# Side-chain swaps in a nanobody against ribosome-binding factor A

The target, ribosome-binding factor A from Thermodesulfobacteriota: MGIGYKRTVRVGDLILREISQMIIKGEIKDPRVSSVVLTGIKVTDDLSLARVYFTVMSDGIGKEEALIGLQSATGFIKRELWKRLGIKRIPDLRFEFDTVLEEGYRIDELIKGIKVE

The starting nanobody: EVQLVESGGGLVQPGGSLRLSCAASGFTIGDYFMSWVRQAPGKGLEWIGRIFLNGAANYNPSLKSLVTISRDNSKNTLYLQMNSLRAEDTATYYCARTDPGGGPAEYDLSAMDYWGQGTTVTVSS

Folding the sequences together gives this model.
Amino acid sequence: MGIGYKRTVRVGDLILREISQMIIKGEIKDPRVSSVVLTGIKVTDDLSLARVYFTVMSDGIGKEEALIGLQSATGFIKRELWKRLGIKRIPDLRFEFDTVLEEGYRIDELIKGIKVE
Amino acid sequence: EVQLVESGGGLVQPGGSLRLSCAASGFTIGDYFMSWVRQAPGKGLEWIGRIFLNGAANYNPSLKSLVTISRDNSKNTLYLQMNSLRAEDTATYYCARTDPGGGPAEYDLSAMDYWGQGTTVTVSS
Repeated sequence: MGIGYKRTVRVGDLILREISQMIIKGEIKDPRVSSVVLTGIKVTDDLSLARVYFTVMSDGIGKEEALIGLQSATGFIKRELWKRLGIKRIPDLRFEFDTVLEEGYRIDELIKGIKVE
Repeated sequence: EVQLVESGGGLVQPGGSLRLSCAASGFTIGDYFMSWVRQAPGKGLEWIGRIFLNGAANYNPSLKSLVTISRDNSKNTLYLQMNSLRAEDTATYYCARTDPGGGPAEYDLSAMDYWGQGTTVTVSS
């Protein structure tokens, strides 16, 4: 059956794609989110909460202003997700700045244990 | 079926440039994060960079000035431009797909779910 973790990953994929499209197409009418790039998402197993990670790809745009903009837009985003995804319940959204990207990106140390065969 | 096929590898002289391609099929590359990773002979994997859904990319800081990742959504193809190549850039280069719902912000080692077979770049005079 395998529906547990795979389903939450799939729901996360759909949510991240839809929010990204809203930002890319300018459908969120808050200029503080215009430079936001979504970098990942984690959805809890019961689908009650989605942690949505972001960074800001513009000089001069503050991460605090971007966060406030995303938080201010959460109601709109959830209504659009409900309309677009057709799932029974949209998780609560928690936007978080992606500190791993900011901390200099030592992903090569994490990847060294992966073997490609 | 999901498939990634790298191409464009070969022999290049030091100081040269090369553009690698990764042709994707069975999915739309614009819906996923895509990564380039390389493995020098006898070494572990080294992450090169990742492209996000909006087309922005981030890079391994040690390689940032030498590489550029781009894509062409109409051709479903990912690219890696490499400049000022050195002997230590000799490696097999892989493209890989990352599922954004798998939590890439936490850098889960299993986040790359499909890999190409690789294309080999040799930098030698």

The target site joins a helical face, carrying Val9, Asp13, Leu16 and Arg17, to a strand running from Val37 to Lys42. Tyr5 lies in a loop, and Val100, Leu101 and Tyr105 form another helical patch. Numbering is sequential along each chain and follows no antibody scheme.

All structures and binding effects here are computed, not measured, and may be mistaken. Each variant is built on the best design so far, the incumbent, and compared with it.

## Serine in place of Gly102

What does a small side chain do at this CDR3 glycine? Serine is predicted to be beneficial and is carried forward. Both residues only graze the target's Ile41, so the contacts do not explain the gain.

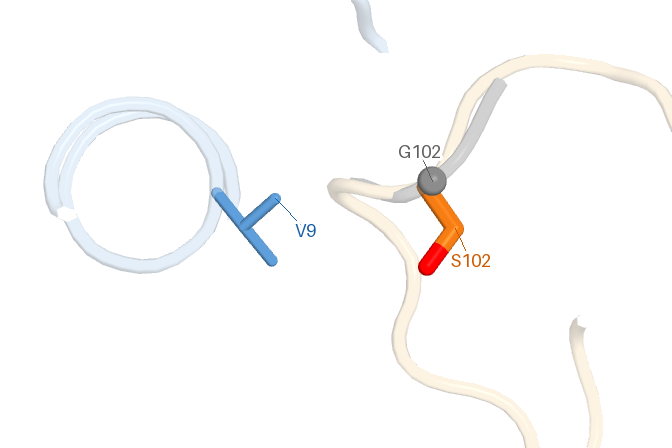
Serine (orange) in place of Gly102 (gray), with the target's Val9 in blue. The close-ups each come from a single predicted structure, whose polar contacts are dashed; only those that persist from model to model count as bonds in the text.

## Leucine in place of Asp99

What if CDR3 trades an acid for leucine? Computed binding goes up, and this variant becomes the incumbent. Aspartate hydrogen-bonds to the target's Tyr5 but sits near its Asp13, another negative charge. Leucine gives up the bond and still rests against Tyr5, which suggests that relieving repulsion is worth more. The binder's Trp47 and Tyr107 also gain contact with target Tyr105.

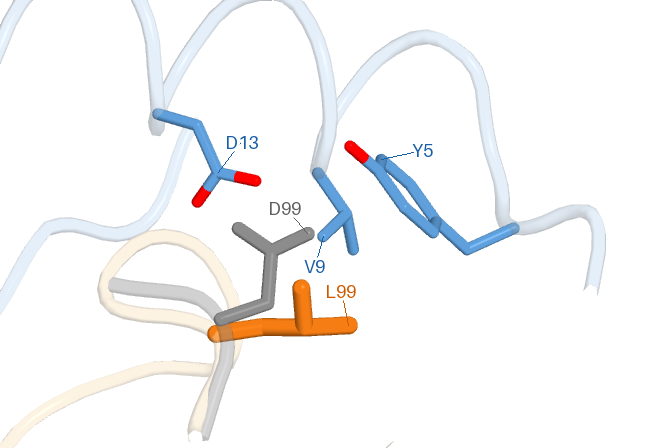
Leucine in place of Asp99, with target Tyr5, Val9 and Asp13.

## Arginine in place of Phe52

How does arginine compare with this CDR2 ring? It ranks far lower. Phenylalanine lies against the target's Val37, Thr39 and Leu101, a largely nonpolar patch that probably accommodates a charge poorly. The variant cannot be placed reliably, so its own contacts are unknown.

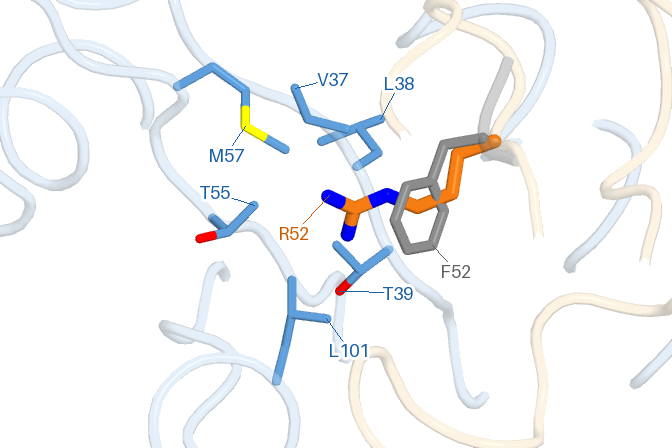
Arginine in place of Phe52, overlaid on the incumbent's pose, with target Val37, Thr39 and Leu101.

## Tyrosine in place of Leu53, lysine in place of Pro100

What comes of a tyrosine in CDR2 and a lysine in CDR3? The modelled interaction gets much weaker. Tyrosine keeps leucine's contacts with target Leu16, Arg17 and Ser20, and lysine adds a salt bridge to target Asp13. Elsewhere, the binder's Asp31 loses its backbone hydrogen bond to target Arg17, and its Trp47 leaves target Tyr105. Neither swap can be blamed alone, but a new salt bridge evidently guarantees nothing.

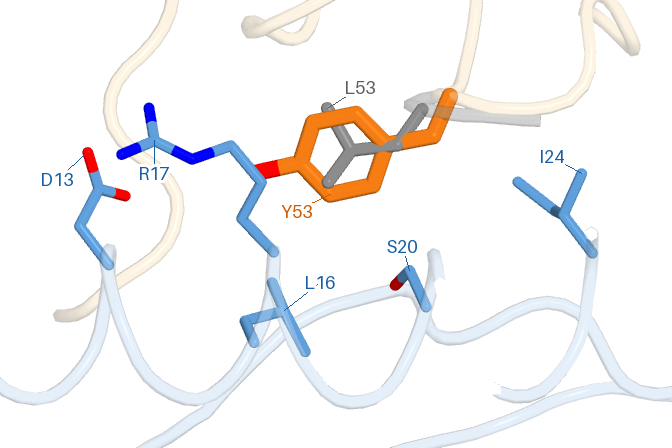
Tyrosine in place of Leu53, with target Leu16, Arg17 and Ser20.

## Asparagine in place of Phe33, glutamine in place of Gly101

How do two amides fare, one in CDR1 and one in CDR3? Together they are expected to reduce affinity sharply. In the incumbent, Phe33 covers target Leu16 and Thr39, while the Gly101 backbone hydrogen-bonds to target Asp13. Lost packing or crowding could be responsible, but the variant has no dependable pose to distinguish them.

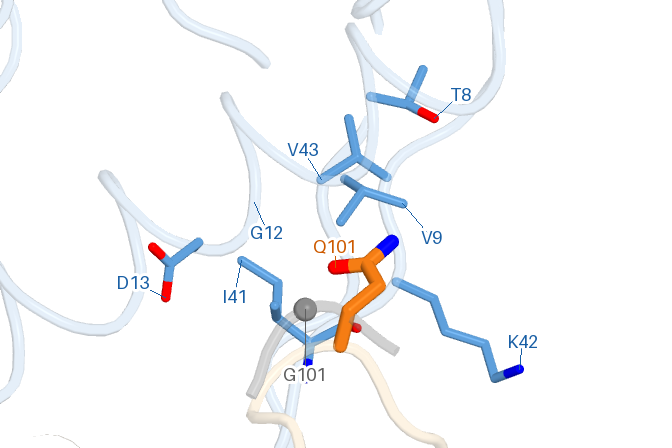
Glutamine in place of Gly101, with target Val9, Gly12, Asp13 and Ile41.

## Serine in place of Leu53

What happens when this CDR2 leucine alone becomes serine? Computed binding goes down steeply. Leucine spans Leu16, Arg17 and Ser20 on the target helix, and a short, polar serine probably cannot cover that surface. This remains an inference, since the variant's placement is uncertain.

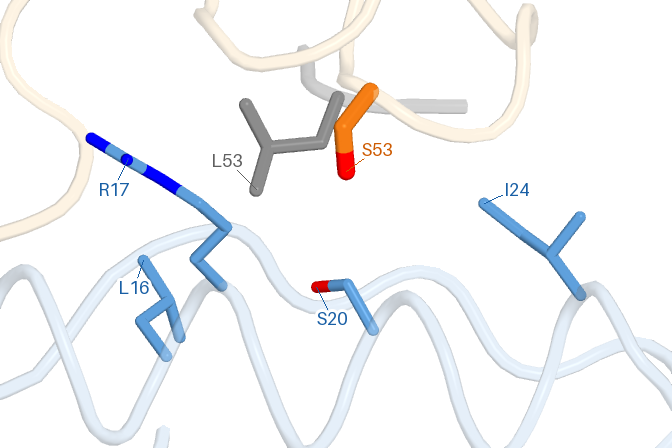
Serine in place of Leu53, with target Leu16, Arg17 and Ser20.

## Histidine in place of Phe33

Does it matter which ring CDR1 presents? Histidine is predicted to be strongly deleterious. It keeps phenylalanine's contact with target Thr39 but loses target Leu16, as does the binder's Leu53. Peripheral contacts rearrange too, with less packing around target Tyr105. The smaller, more polar ring seems a poor partner for a leucine side chain.

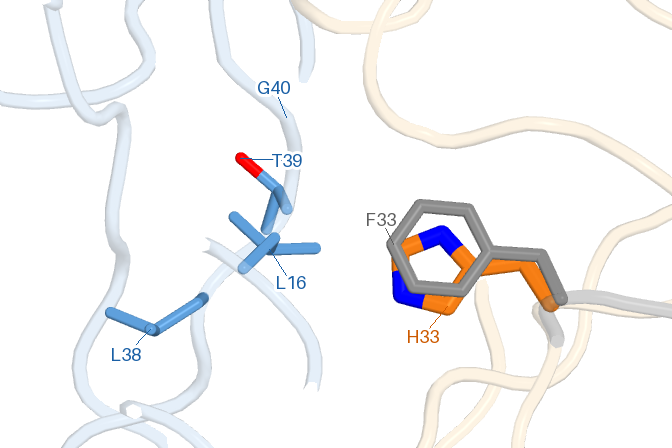
Histidine in place of Phe33, with target Leu16 and Thr39.

## Tyrosine in place of Leu99

How does an aromatic side chain serve at binder position 99? Tyrosine ranks lower, so leucine stays. The ring meets the target's Val9 instead of its Tyr5, and the binder's Trp47 loses touch with target Tyr105. Removing the charge is apparently only part of the story here, with fit against Tyr5 counting too.

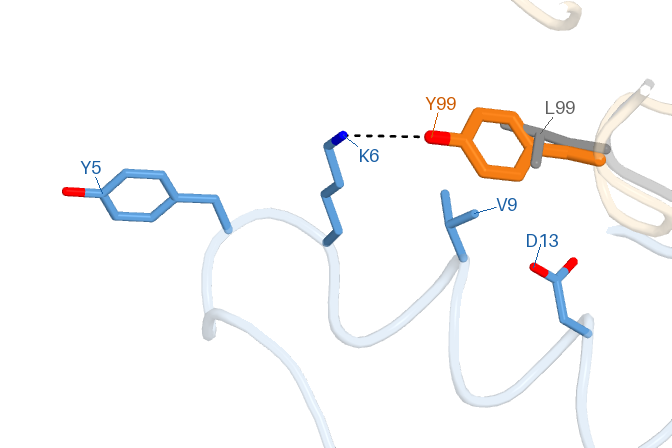
Tyrosine in place of Leu99, with target Tyr5, Val9 and Asp13.

## Isoleucine in place of Tyr59

What follows when this CDR2 tyrosine becomes isoleucine? The swap is predicted to be neutral and is not kept. Tyrosine's backbone hydrogen-bonds to target Tyr105, whereas isoleucine makes no lasting contact. The binder's Trp47 and Tyr107 also leave that residue, while its Arg97 gains a hydrogen bond to target Tyr5, perhaps offsetting the losses.

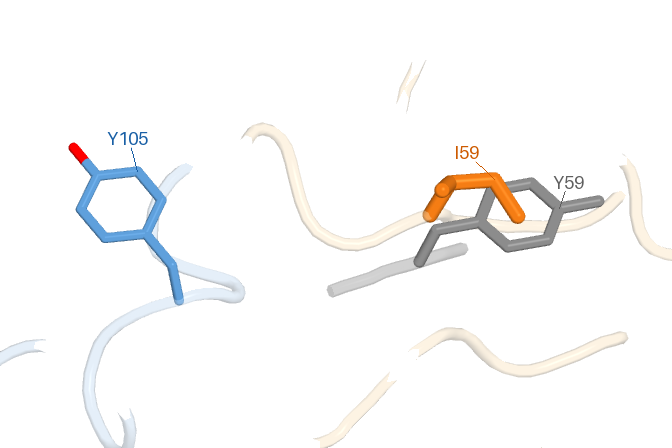
Isoleucine in place of Tyr59, with target Tyr105.

## Leucine in place of Pro100, serine in place of Gly101

What if the proline and glycine in CDR3 become leucine and serine? The modelled interaction gets much stronger, and both swaps enter the incumbent.

Leucine retains proline's contact with target Leu16 and its backbone pairing with target Ile41. It also reaches the target's Asp13 and Arg17, and makes a backbone hydrogen bond to Asp13, plausibly through the amide hydrogen that proline lacks. Serine keeps glycine's backbone bond to that aspartate, adds hydrogen bonds to its side chain and to the backbone of target Val9 and Asp13, and nestles against Val9.

The pose shifts: a backbone bond with target Ile41 passes from binder Gly103 to Ser102, and binder Leu53 leaves target Leu16. Fuller engagement of the helix probably explains the gain, though the credit belongs to the pair.

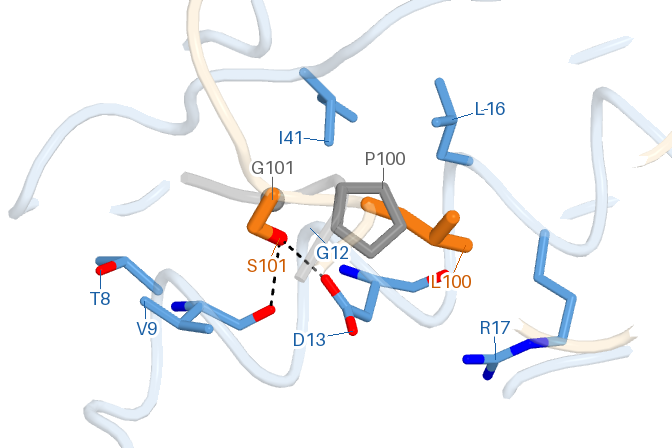
Leucine in place of Pro100 and serine in place of Gly101, with target Val9, Asp13, Leu16, Arg17 and Ile41.

## Leucine in place of Pro104

How does the same proline-to-leucine swap play out farther along CDR3? It is expected to reduce affinity. Proline sits against the target's Tyr53 and Val100, while leucine finds no stable partner, and binder Ser102 loses its backbone bond to target Ile41. This proline may shape the loop as well as supply contact.

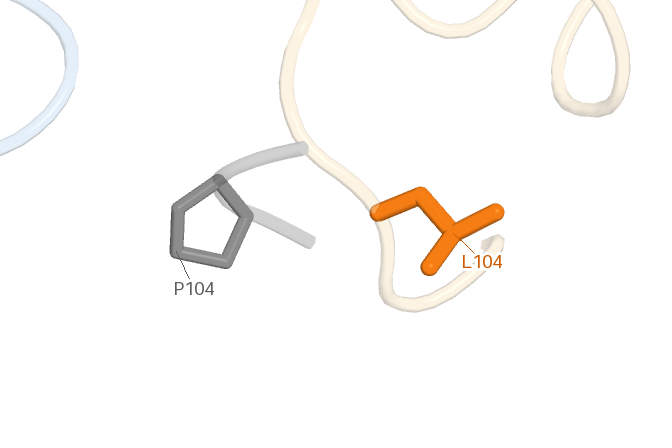
Leucine in place of Pro104, with the incumbent overlaid on the variant's pose.

## Tyrosine in place of Phe33, asparagine in place of Leu100

What do a hydroxyl in CDR1 and an amide in CDR3 bring? The variant ranks far lower. Tyrosine preserves the ring's contacts and adds a hydrogen bond to the backbone of target Leu38. Asparagine holds target Leu16 and Ile41 but lets go of Asp13 and Arg17. The pose moves, and binder Asp31 and Ser101 each lose a hydrogen bond to the helix. A looser fit there is a plausible cause, but neither swap is isolated.

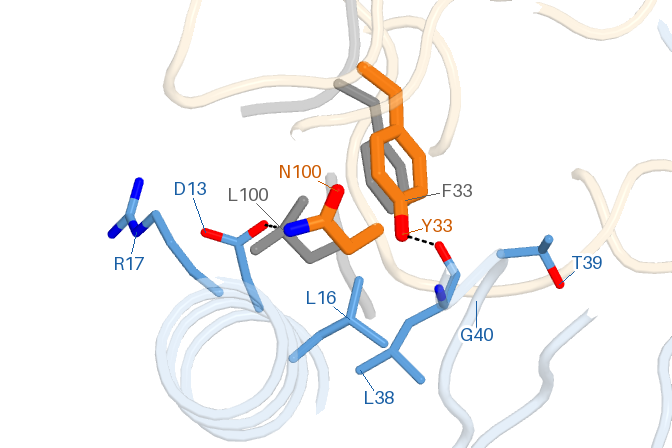
Tyrosine in place of Phe33 and asparagine in place of Leu100, with target Asp13, Leu16, Arg17 and Leu38.

## Tyrosine in place of Pro104, isoleucine in place of Tyr107

What if CDR3 gains one tyrosine and trades another for isoleucine? Computed binding goes down. The new tyrosine touches target Tyr53 and Val100 as proline does, while isoleucine drops a faint contact with target Tyr105. In the shifted pose, binder Asn58 also leaves Tyr105, and binder Ser102 loses its bond to target Ile41. Both variants lacking Pro104 lose that bond, which fits a loop-shaping role, although the second swap clouds the comparison.

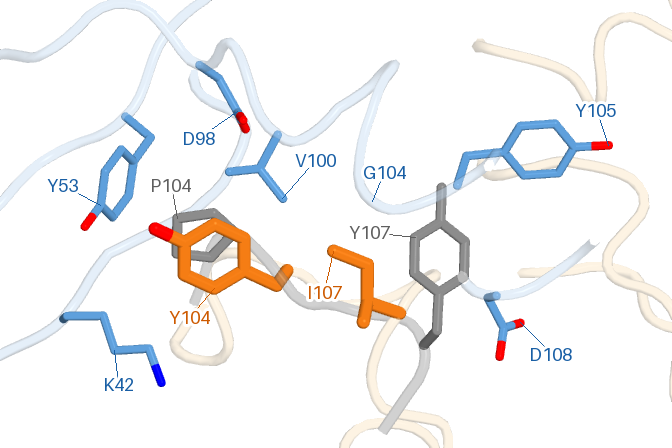
Tyrosine in place of Pro104 and isoleucine in place of Tyr107, with target Tyr53, Val100 and Tyr105.

## Leucine in place of Tyr107

And if binder position 107 changes by itself, to leucine? The variant ranks about level, and the incumbent stays. Tyrosine only brushes target Tyr105, and leucine has no persistent contact, so little seems to be at stake. Binder Asn58 again parts from Tyr105, here at no evident cost.

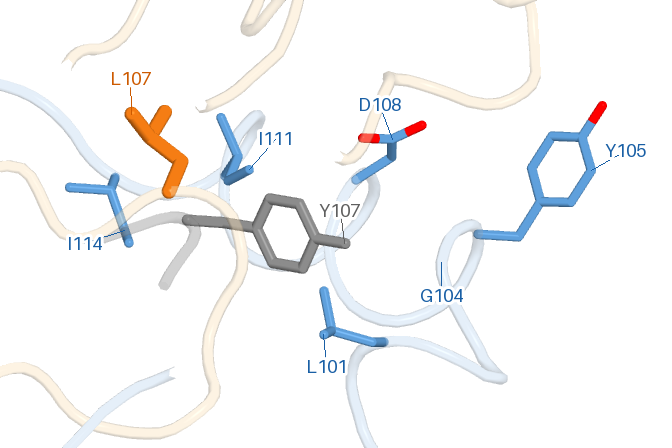
Leucine in place of Tyr107, with target Leu101, Tyr105 and Asp108.

## Valine in place of Leu99, asparagine in place of Ser102

How does CDR3 respond to a shorter valine and a longer asparagine? The pair is predicted to be deleterious. Valine lacks leucine's contact with target Tyr5, while asparagine maintains serine's backbone bond to target Ile41. The pose shifts, and binder Asn58 leaves target Tyr105. Valine may be too short, but asparagine could share the blame.

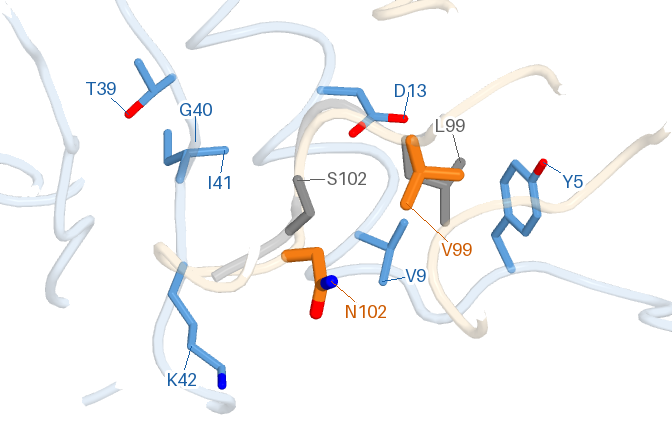
Valine in place of Leu99 and asparagine in place of Ser102, with target Tyr5 and Ile41.

## The best design and what the target favors

The last incumbent carries Leu99, Leu100, Ser101 and Ser102. It ranks far higher than the start, and its interface is predicted with confidence.

Its sequence: EVQLVESGGGLVQPGGSLRLSCAASGFTIGDYFMSWVRQAPGKGLEWIGRIFLNGAANYNPSLKSLVTISRDNSKNTLYLQMNSLRAEDTATYYCARTLLSSGPAEYDLSAMDYWGQGTTVTVSS

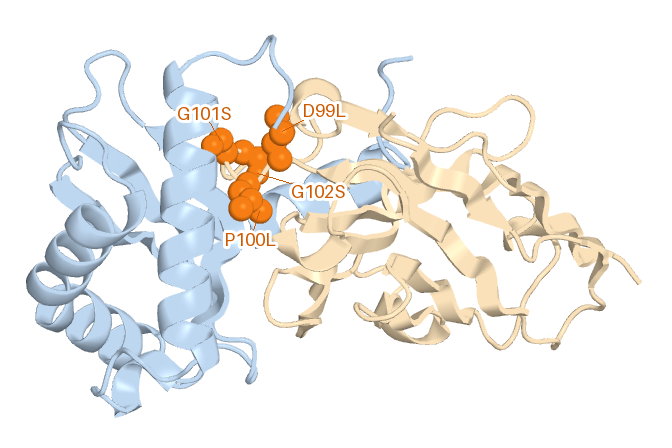
The final complex, with the target pale blue, the binder pale orange and the side chains that differ from the start as orange spheres.

The predictions favor a CDR3 that engages helix and strand together. Binder position 99 does best with an uncharged side chain that reaches target Tyr5. Leucine at 100 and serine at 101 jointly supply packing and hydrogen bonds around target Asp13, while the backbones of binder positions 100 and 102 pair with target Ile41. Serine is preferred to glycine at 102, and proline is the best residue tried at 104.

In CDR1 and CDR2, the predictions favor nonpolar bulk: Phe33 against target Leu16 and Thr39, Phe52 against target Val37, Thr39 and Leu101, and Leu53 along the helix. Binder positions 59 and 107 each tolerate an aliphatic replacement.

They argue against giving the binder an acid near target Asp13, arginine at 52, smaller polar side chains at 33 or 53, or a new polar contact that comes at the expense of the existing fit along the helix.